# Substitutions in a nanobody against Babesia ovis phytoene synthase

Target, a putative phytoene synthase from Babesia ovis (possibly one domain of it): MRIIGISSDEQIALGYVTNRSKYLLERLKAVEAMFNENVHRGIHELALTFKTMIYSILSCYKLVFGSVDANLRCHMRKTVFQFLAILKQSIETAPKSQLLPKHLAEIKQEMQEISHSFETFGLSFAPLLQEVFAT

Starting nanobody, numbered sequentially along the chain: QVQLVEYGGGSVQAGGYLRLSCVASGSTSSIYWMGWYRQAPGKERELVASIDSGGETDYADSVKGRFTISRDNAKNTVYLQMNSLKPEDTAVYYCAADIISLTGETYWGQGTQVTVSS

Predicted starting complex, target first:
């Protein structure tokens, strides 16, 4: 019998991140589904949910395992990309009356601040924001 | 739709060097991360090196100091310079690209063989 070599810490860590990322995505979709007449407020709540959960995942991982390696960072980056896709879709589908240029400027600033707060984990995404706001 | 094509694989002796390239085509404006993976016979595919649109790089511990990833945004091409090659670097090397997408889909090349003989 050959048991696949257990890098049990790596497999546990990957499972943790995968499960938390799936939960994050479900939460983001739930927040998006609750958008009503105030898309700007809804996008702010979406961004806050994203920031809080990603930071929690990375901070807990770093406490348990000491660092975030390249494989794990790559995995988290895919979750960041999925968030950015949700954000882009929310901006593109919003009625113009609900998402004025001043609202877009505020959202962009908030995303830049969130991106900056991720720098300690190597997960800054500020360069990607041009794709999100290129409407 | 993104297509990736790898070039530069081959056979070298231990201590040698190779340079791989990966050319992206199609809807390349949406690509914000590219990387190299490798898969040796009987082993799982593993990340070797990556580079994002801002130029930030990342490396597997097994290749740090020996491999360098770089890219040319104008040509939508990433490169992997592989120095001080060892027999354990023998694998099929795959180029990968991630886009901003709801599904988190990764695009893959068909792979290029690198063989390092002792």
């Amino acid at each position: 019998m050959r048991i696949i070599g257990i890098s049990s810490d790596e497999q546990i860590a990957l499972g943790y991140v995968t499960n938390r990322s799936k939960y994050l995505l479900e939460r983001l979709k739930a927040v998006e589904a609750m958008f009503n007449e105030n898309v700007h407020r809804g996008i702010h709540e979406l961004a806050l949910t994203f920031k809080t959960m990603i930071y929690s995942i990375l901070s807990c991982y770093k406490l348990v395992f000491g660092s975030v390696d390249a494989n794990l960072r790559c995995h988290m980056r895919k979750t960041v990309f999925q968030f950015l896709a949700i954000l882009k879709q929310s901006i593109e589908t919003a009625p113009k009356s609900q998402l004025l240029p001043k609202h877009l400027a505020e959202i962009k600033q908030e995303m830049q601040e969130i991106s900056h707060s991720f720098e300690t984990f190597g997960l800054s995404f500020a360069p990607l924001l041009q794709e999100v706001f290129a409407t | 739709q993104v297509q990736l094509v790898e070039y530069g694989g081959g056979s070298v002796q231990a201590g040698g060097y190779l340079r791989l390239s990966c050319v992206a085509s199609g809807s390349t404006s949406s690509i914000y991360w590219m990387g190299w993976y490798r898969q040796a016979p009987g082993k799982e595919r593993e990340l070797v090196a990556s580079i994002d649109s801002g130029g930030e790089t990342d490396y597997a511990d097994s290749v740090k100091g020996r491999f360098t990833i770089s890219r040319d945004n104008a040509k939508n091409t990433v490169y992997l310079q592989m120095n001080s090659l060892k027999p354990e670097d023998t694998a099929v090397y795959y180029c990968a690209a991630d886009i901003i997408s709801l599904t988190g889909e990764t695009y893959w090349g068909q792979g290029t063989q690198v063989t390092v003989s002792s």

Every structure and every statement about binding here comes from prediction, not measurement.

## Asn54

Problem: The binder's Gly54, in CDR2, only grazes target Pro127. What does asparagine in its place do?

Solution: The candidate is predicted to bind more tightly and becomes the parent, the design that further substitutions build on. Asn54 rests against Pro127, and binder Thr103 gains a backbone hydrogen bond to target Gln82. The added side chain probably fills spare room.

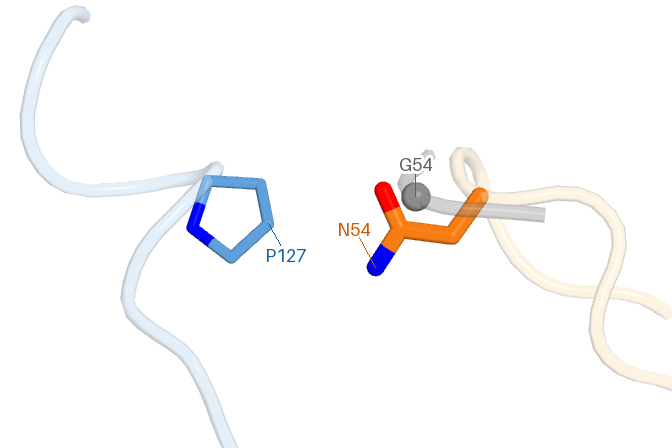
Asparagine (orange) in place of Gly54 (gray), beside target Pro127 (blue). Here and below, any dashes link polar atoms that lie close in one sampled model; the description keeps to bonds found in a majority of the models.

## Asn104

Problem: Gly104 in CDR3 lightly touches target Lys78 and Gln82. How does asparagine fare in its place?

Solution: It is computed to be strongly unfavorable, and the parent stays. No reliable pose emerges. The loop may need glycine's small size or backbone freedom.

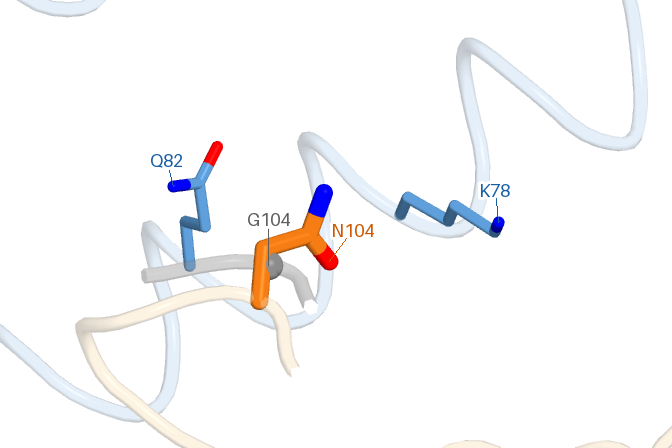
Asparagine in place of Gly104, with target Lys78 and Gln82.

## Lys58 and Ile103

Problem: Asp58 in CDR2 contacts target Ala70 and forms a salt bridge with Arg73, while Thr103 has its backbone bond to Gln82. What about lysine in place of Asp58 and isoleucine in place of Thr103?

Solution: Predicted binding is far weaker, with no dependable pose, so both are dropped. Lysine could repel Arg73, though Ile103 may share the blame.

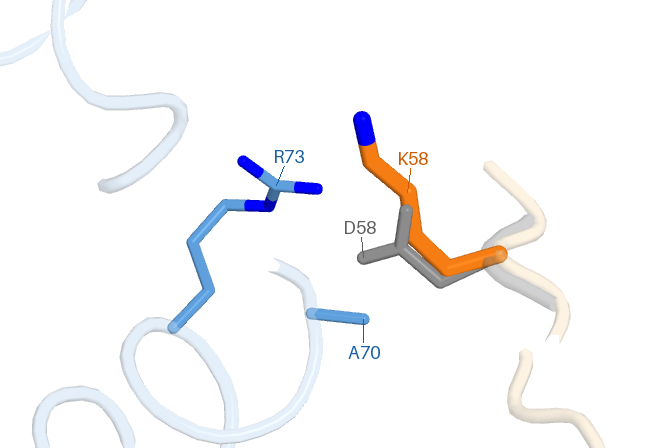
Lysine in place of Asp58, overlaid on the parent's pose near target Ala70 and Arg73.

## Phe32 and Asn104

Problem: Tyr32 in CDR1 lies against target Phe81, Leu128 and Glu131, hydrogen bonding to the last. What follows from phenylalanine in its place, plus asparagine in place of Gly104, near Lys78 and Gln82?

Solution: This candidate is predicted to bind more weakly and is set aside. Its pose is uncertain. Phenylalanine lacks tyrosine's hydroxyl, but Asn104 alone already unsettles the complex.

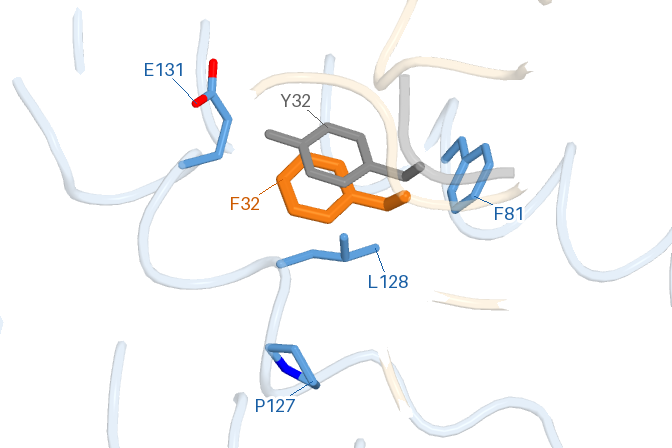
Phenylalanine in place of Tyr32, with target Phe81, Leu128 and Glu131.

## Met32 and Trp102

Problem: Leu102 in CDR3 contacts target Ala85 and Ile86, and its backbone bonds to Gln82. What happens with tryptophan in its place and methionine in place of Tyr32, the partner of Glu131?

Solution: The pair is computed to be unfavorable and is not kept. Met32 retains tyrosine's packing without the hydrogen bond. Trp102 keeps Gln82 and Ile86 but trades Ala85 for target Lys29. Either loss could matter.

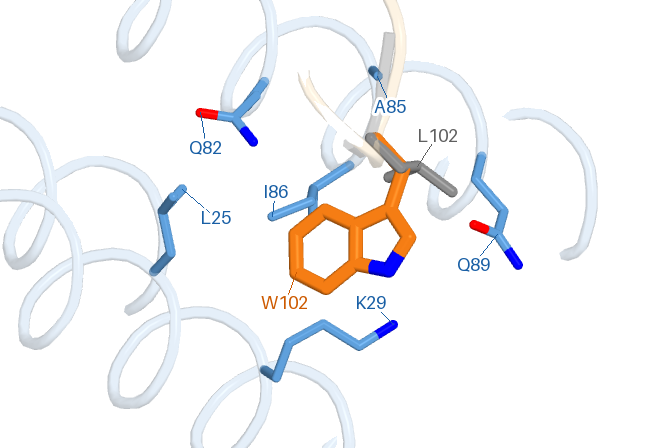
Tryptophan in place of Leu102, with target Lys29, Gln82, Ala85 and Ile86.

## Tyr58 and Ala104

Problem: Asp58 pairs with target Arg73, and Gly104 skims Lys78 and Gln82. How do tyrosine in place of Asp58 and alanine in place of Gly104 perform?

Solution: The parent stands, as predicted binding is much weaker. No pose is trustworthy. Losing the charge pair or constraining the loop could each explain this.

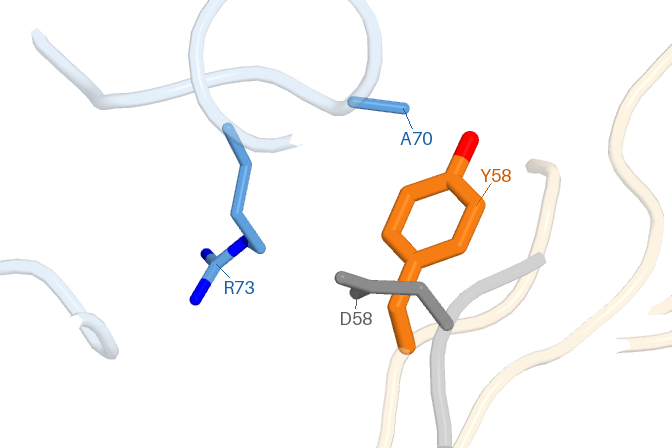
Tyrosine in place of Asp58, with target Ala70 and Arg73.

## Asp54 and Arg99

Problem: Asn54 rests on target Pro127, and Ile99 in CDR3 hardly reaches Phe81. What about aspartate in place of Asn54 and arginine in place of Ile99?

Solution: Together they are computed to be favorable, giving a new parent. Asp54 still meets Pro127 and Arg99 remains marginal, so the contacts do not explain the gain.

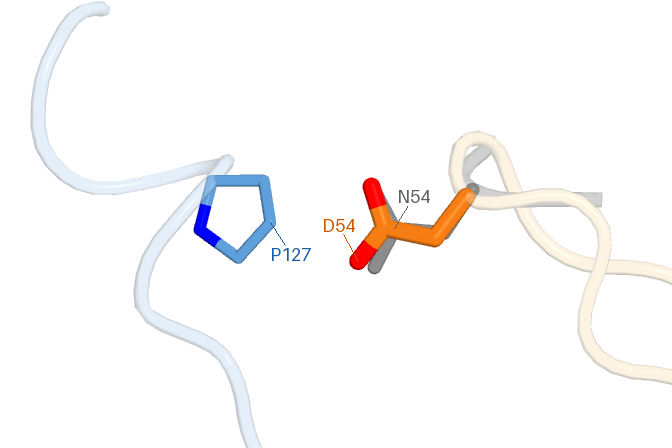
Aspartate in place of Asn54, beside target Pro127.

## His58 and Asp104

Problem: Consider histidine in place of Asp58, which bridges to target Arg73, and aspartate in place of Gly104, close to Lys78. What results?

Solution: The substitutions are computed to be highly unfavorable and are discarded. The binder finds no convincing pose. Histidine lacks the negative charge suited to Arg73, and an acid near Lys78 apparently does not compensate.

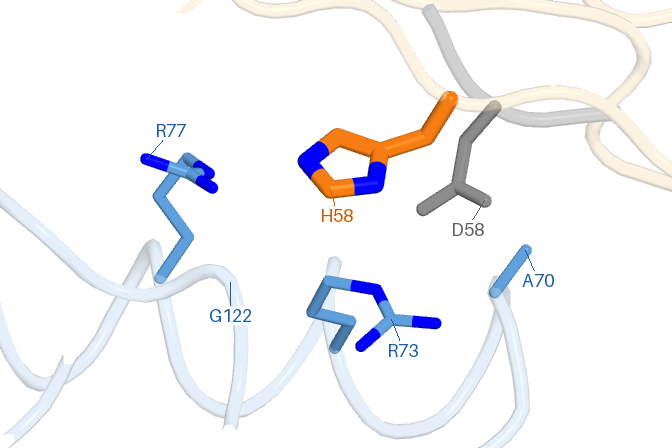
Histidine in place of Asp58, with target Ala70, Arg73 and Arg77.

## Asp33 and Phe56

Problem: Trp33 in CDR1 covers target Cys74, Arg77 and Phe81, while Glu56 in CDR2 has no lasting contact. What do aspartate in place of Trp33 and phenylalanine in place of Glu56 do?

Solution: Tighter binding is predicted, and this candidate takes over as parent. Asp33 forms a salt bridge with Arg77 and still touches Phe81, while Phe56 makes no consistent contact. The charge pair may help, but its effect is not isolated.

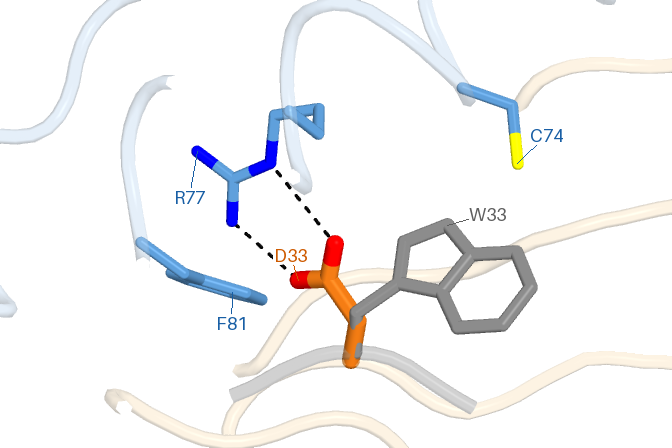
Aspartate in place of Trp33, with target Cys74, Arg77 and Phe81.

## His32 and Gln98

Problem: Tyr32 contacts target Phe81, Leu128 and Glu131, and Asp98 in CDR3 also leans on Phe81. What about histidine in place of Tyr32 and glutamine in place of Asp98?

Solution: Predicted binding barely moves, so the parent remains. His32 preserves the Glu131 hydrogen bond and both new residues touch Phe81, although binder Thr106 loses its hydrogen bond to target Lys78. A polar ring seems an adequate stand-in for tyrosine.

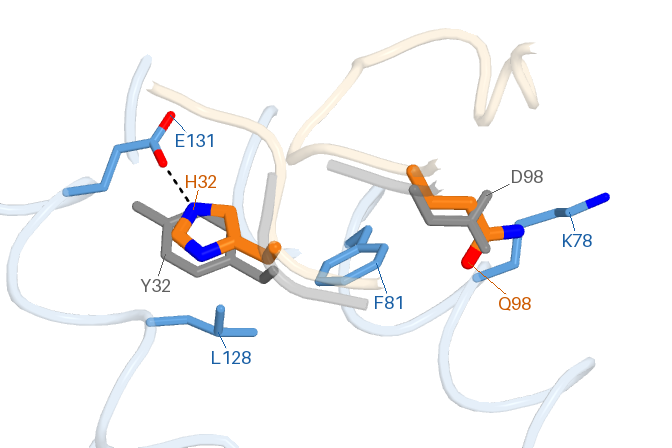
Histidine in place of Tyr32 and glutamine in place of Asp98, with target Lys78, Phe81, Leu128 and Glu131.

## Ile54

Problem: Asp54 sits against target Pro127. How does isoleucine do in its place?

Solution: The candidate is predicted to bind far more weakly and goes no further. No reliable pose is found. Glycine, asparagine and aspartate all suit tight turns, so a branched hydrophobic residue may distort CDR2.

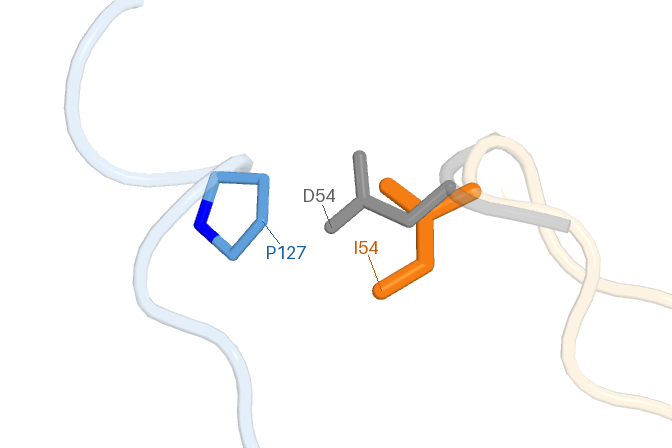
Isoleucine in place of Asp54, beside target Pro127.

## Trp33 and Leu100

Problem: Asp33 pairs with target Arg77, and Ile100 in CDR3 contacts Leu84, Ala85 and Glu131. What comes of tryptophan in place of Asp33 and leucine in place of Ile100?

Solution: The computed effect is about neutral, and the parent is retained. Trp33 covers Cys74, Arg77 and Phe81, while Leu100 exchanges Ala85 for Phe81 and Leu128. Binder Phe56 reaches target Arg73 and Gly122, and binder Ser30 hydrogen bonds to Glu131. These gains may offset the lost salt bridge.

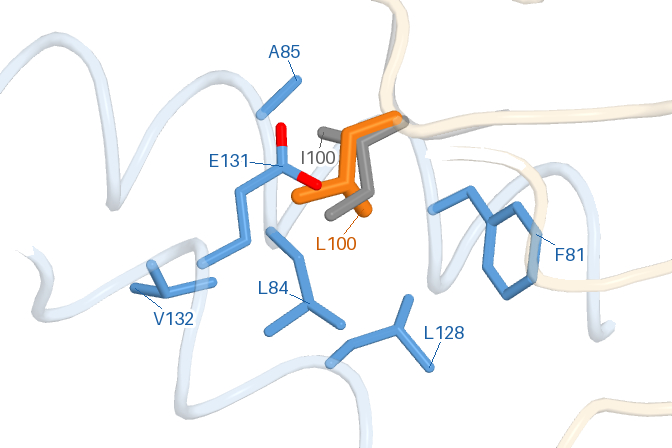
Leucine in place of Ile100, with target Phe81, Leu84, Ala85, Leu128 and Glu131.

## Trp33 and Gly54

Problem: Asp33 meets target Arg77 and Phe81, and Asp54 meets Pro127. What about tryptophan in place of Asp33 and glycine in place of Asp54?

Solution: Predicted binding is essentially unchanged, and neither is adopted. Gly54 lets go of Pro127, but Trp33 lies on Arg77 and Phe81, binder Phe56 on Arg73 and Gly122, and binder Asp98 on Arg77. Again, packing seems able to replace the salt bridge.

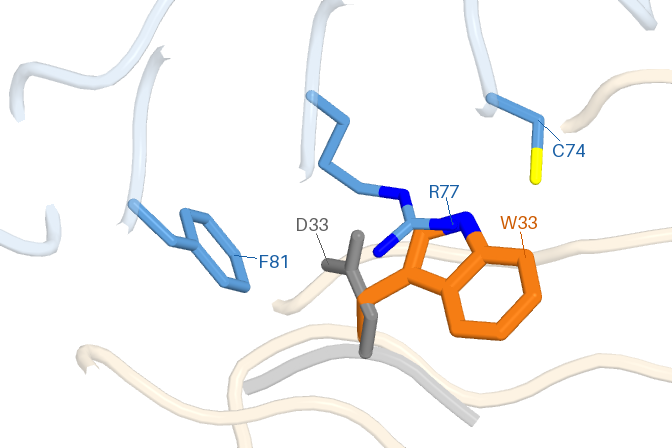
Tryptophan in place of Asp33, with target Cys74, Arg77 and Phe81.

## Lys30 and His104

Problem: Ser30 in CDR1 brushes target Glu131, as Gly104 does Lys78 and Gln82. What follows from lysine in place of Ser30 and histidine in place of Gly104?

Solution: Much weaker binding is predicted, so the parent stays. Yet Lys30 forms a salt bridge with Glu131, and His104 presses on Lys78 and hydrogen bonds to Gln82. Target Phe81 gains binder Ile100 and loses Tyr32. The contacts do not explain the drop, and strain from replacing glycine is one possibility.

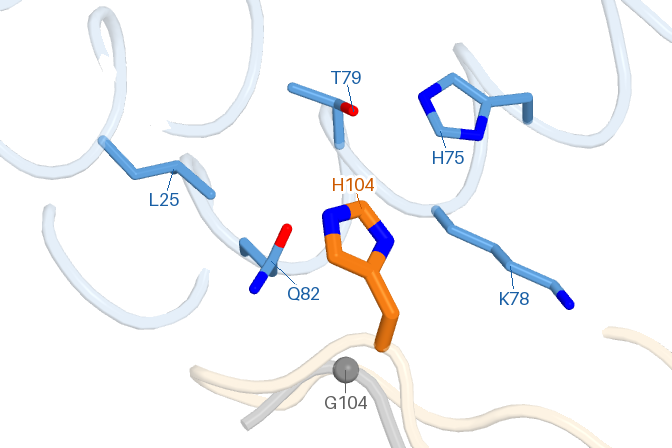
Histidine in place of Gly104, with target Lys78, Thr79 and Gln82.

## Glu104

Problem: Gly104 lies at the fringe of target Lys78 and Gln82. What does glutamate in its place do?

Solution: It is computed to be strongly unfavorable and is rejected. The pose is unresolved. Even a charge complementary to Lys78 does not help, suggesting that space or backbone shape matters more.

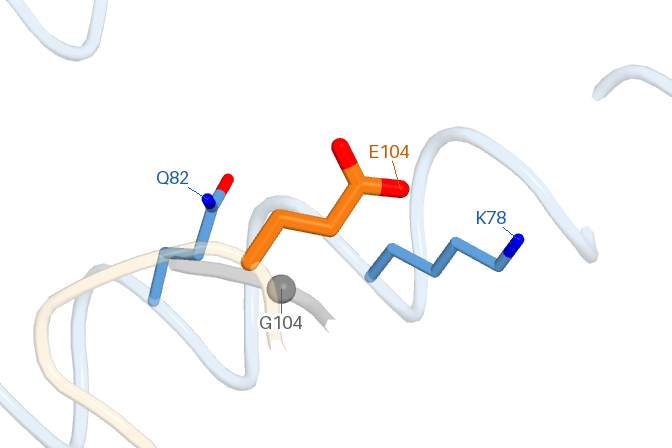
Glutamate in place of Gly104, with target Lys78 and Gln82.

## Ala52 and Asn59

Problem: In CDR2, Asp52 scarcely touches target Arg77, and Tyr59 scarcely touches Ala70. How do alanine in place of Asp52 and asparagine in place of Tyr59 fare?

Solution: The candidate is predicted to bind more tightly and becomes the parent. Ala52 nestles against Arg77, while Asn59 stays peripheral. Binder Ile31 takes over packing on Leu128 and hydrogen bonding to Glu131 from Tyr32, which also leaves Phe81, and binder Phe56 meets Arg73. The smaller side chains may let the loops resettle.

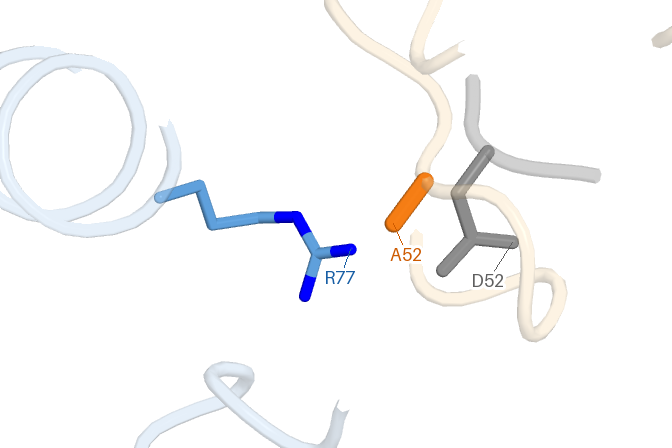
Alanine in place of Asp52, beside target Arg77.

## Tyr58 and Lys103

Problem: Asp58 contacts target Ala70 and bridges to Arg73, while Thr103 now just grazes Gln82. What about tyrosine in place of Asp58 and lysine in place of Thr103?

Solution: Predicted binding is far weaker, and both are dropped. No credible pose appears. The lost salt bridge is a likely cause, though Asp58 is never replaced alone.

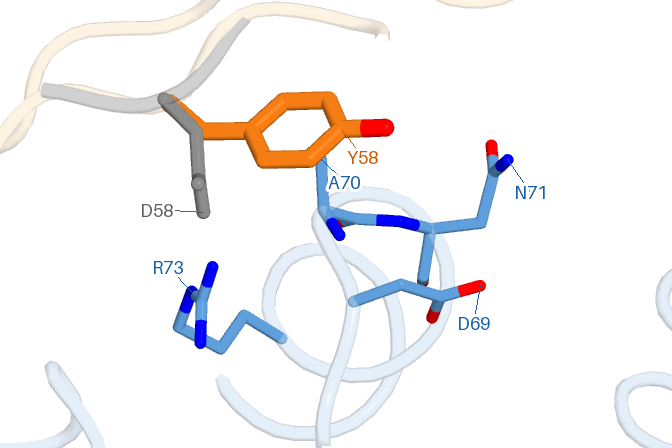
Tyrosine in place of Asp58, overlaid on the parent's pose near target Ala70 and Arg73.

## What this target wants

The best design carries Asp33, Ala52, Asp54, Phe56, Asn59 and Arg99. It has a confidently modelled interface and is predicted to bind far more tightly than the start.

Its sequence: QVQLVEYGGGSVQAGGYLRLSCVASGSTSSIYDMGWYRQAPGKERELVASIASDGFTDNADSVKGRFTISRDNAKNTVYLQMNSLKPEDTAVYYCAADRISLTGETYWGQGTQVTVSS

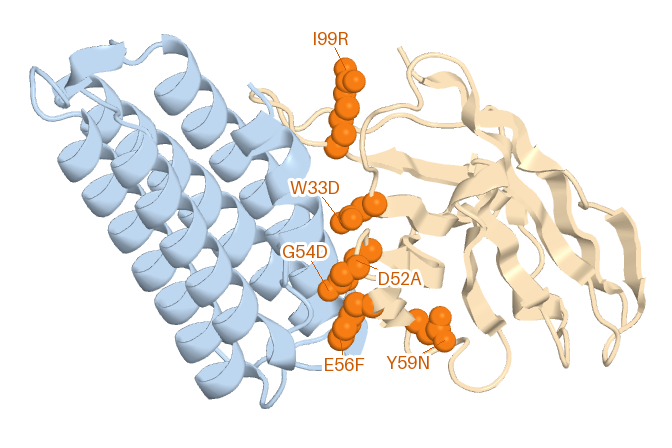
The final complex, with the target pale blue, the binder pale orange and the substituted side chains as orange spheres.

The predictions favor an acid at binder position 58 facing target Arg73, with Phe56 alongside. Target Arg77 and Phe81 accept either aspartate or tryptophan at binder position 33, and a small Ala52 fits beside Arg77. Position 54 suits asparagine or aspartate against target Pro127.

In CDR3, aliphatic residues at 100 and 102 cover target Phe81, Leu84, Ala85 and Ile86. Hydrogen bonds join the binder's Leu102 backbone to Gln82, Thr106 to Lys78, and the Ile31 backbone to Glu131.

The predictions argue against isoleucine at 54, giving up Asp58 and, most consistently, replacing Gly104, even when the replacement adds contacts.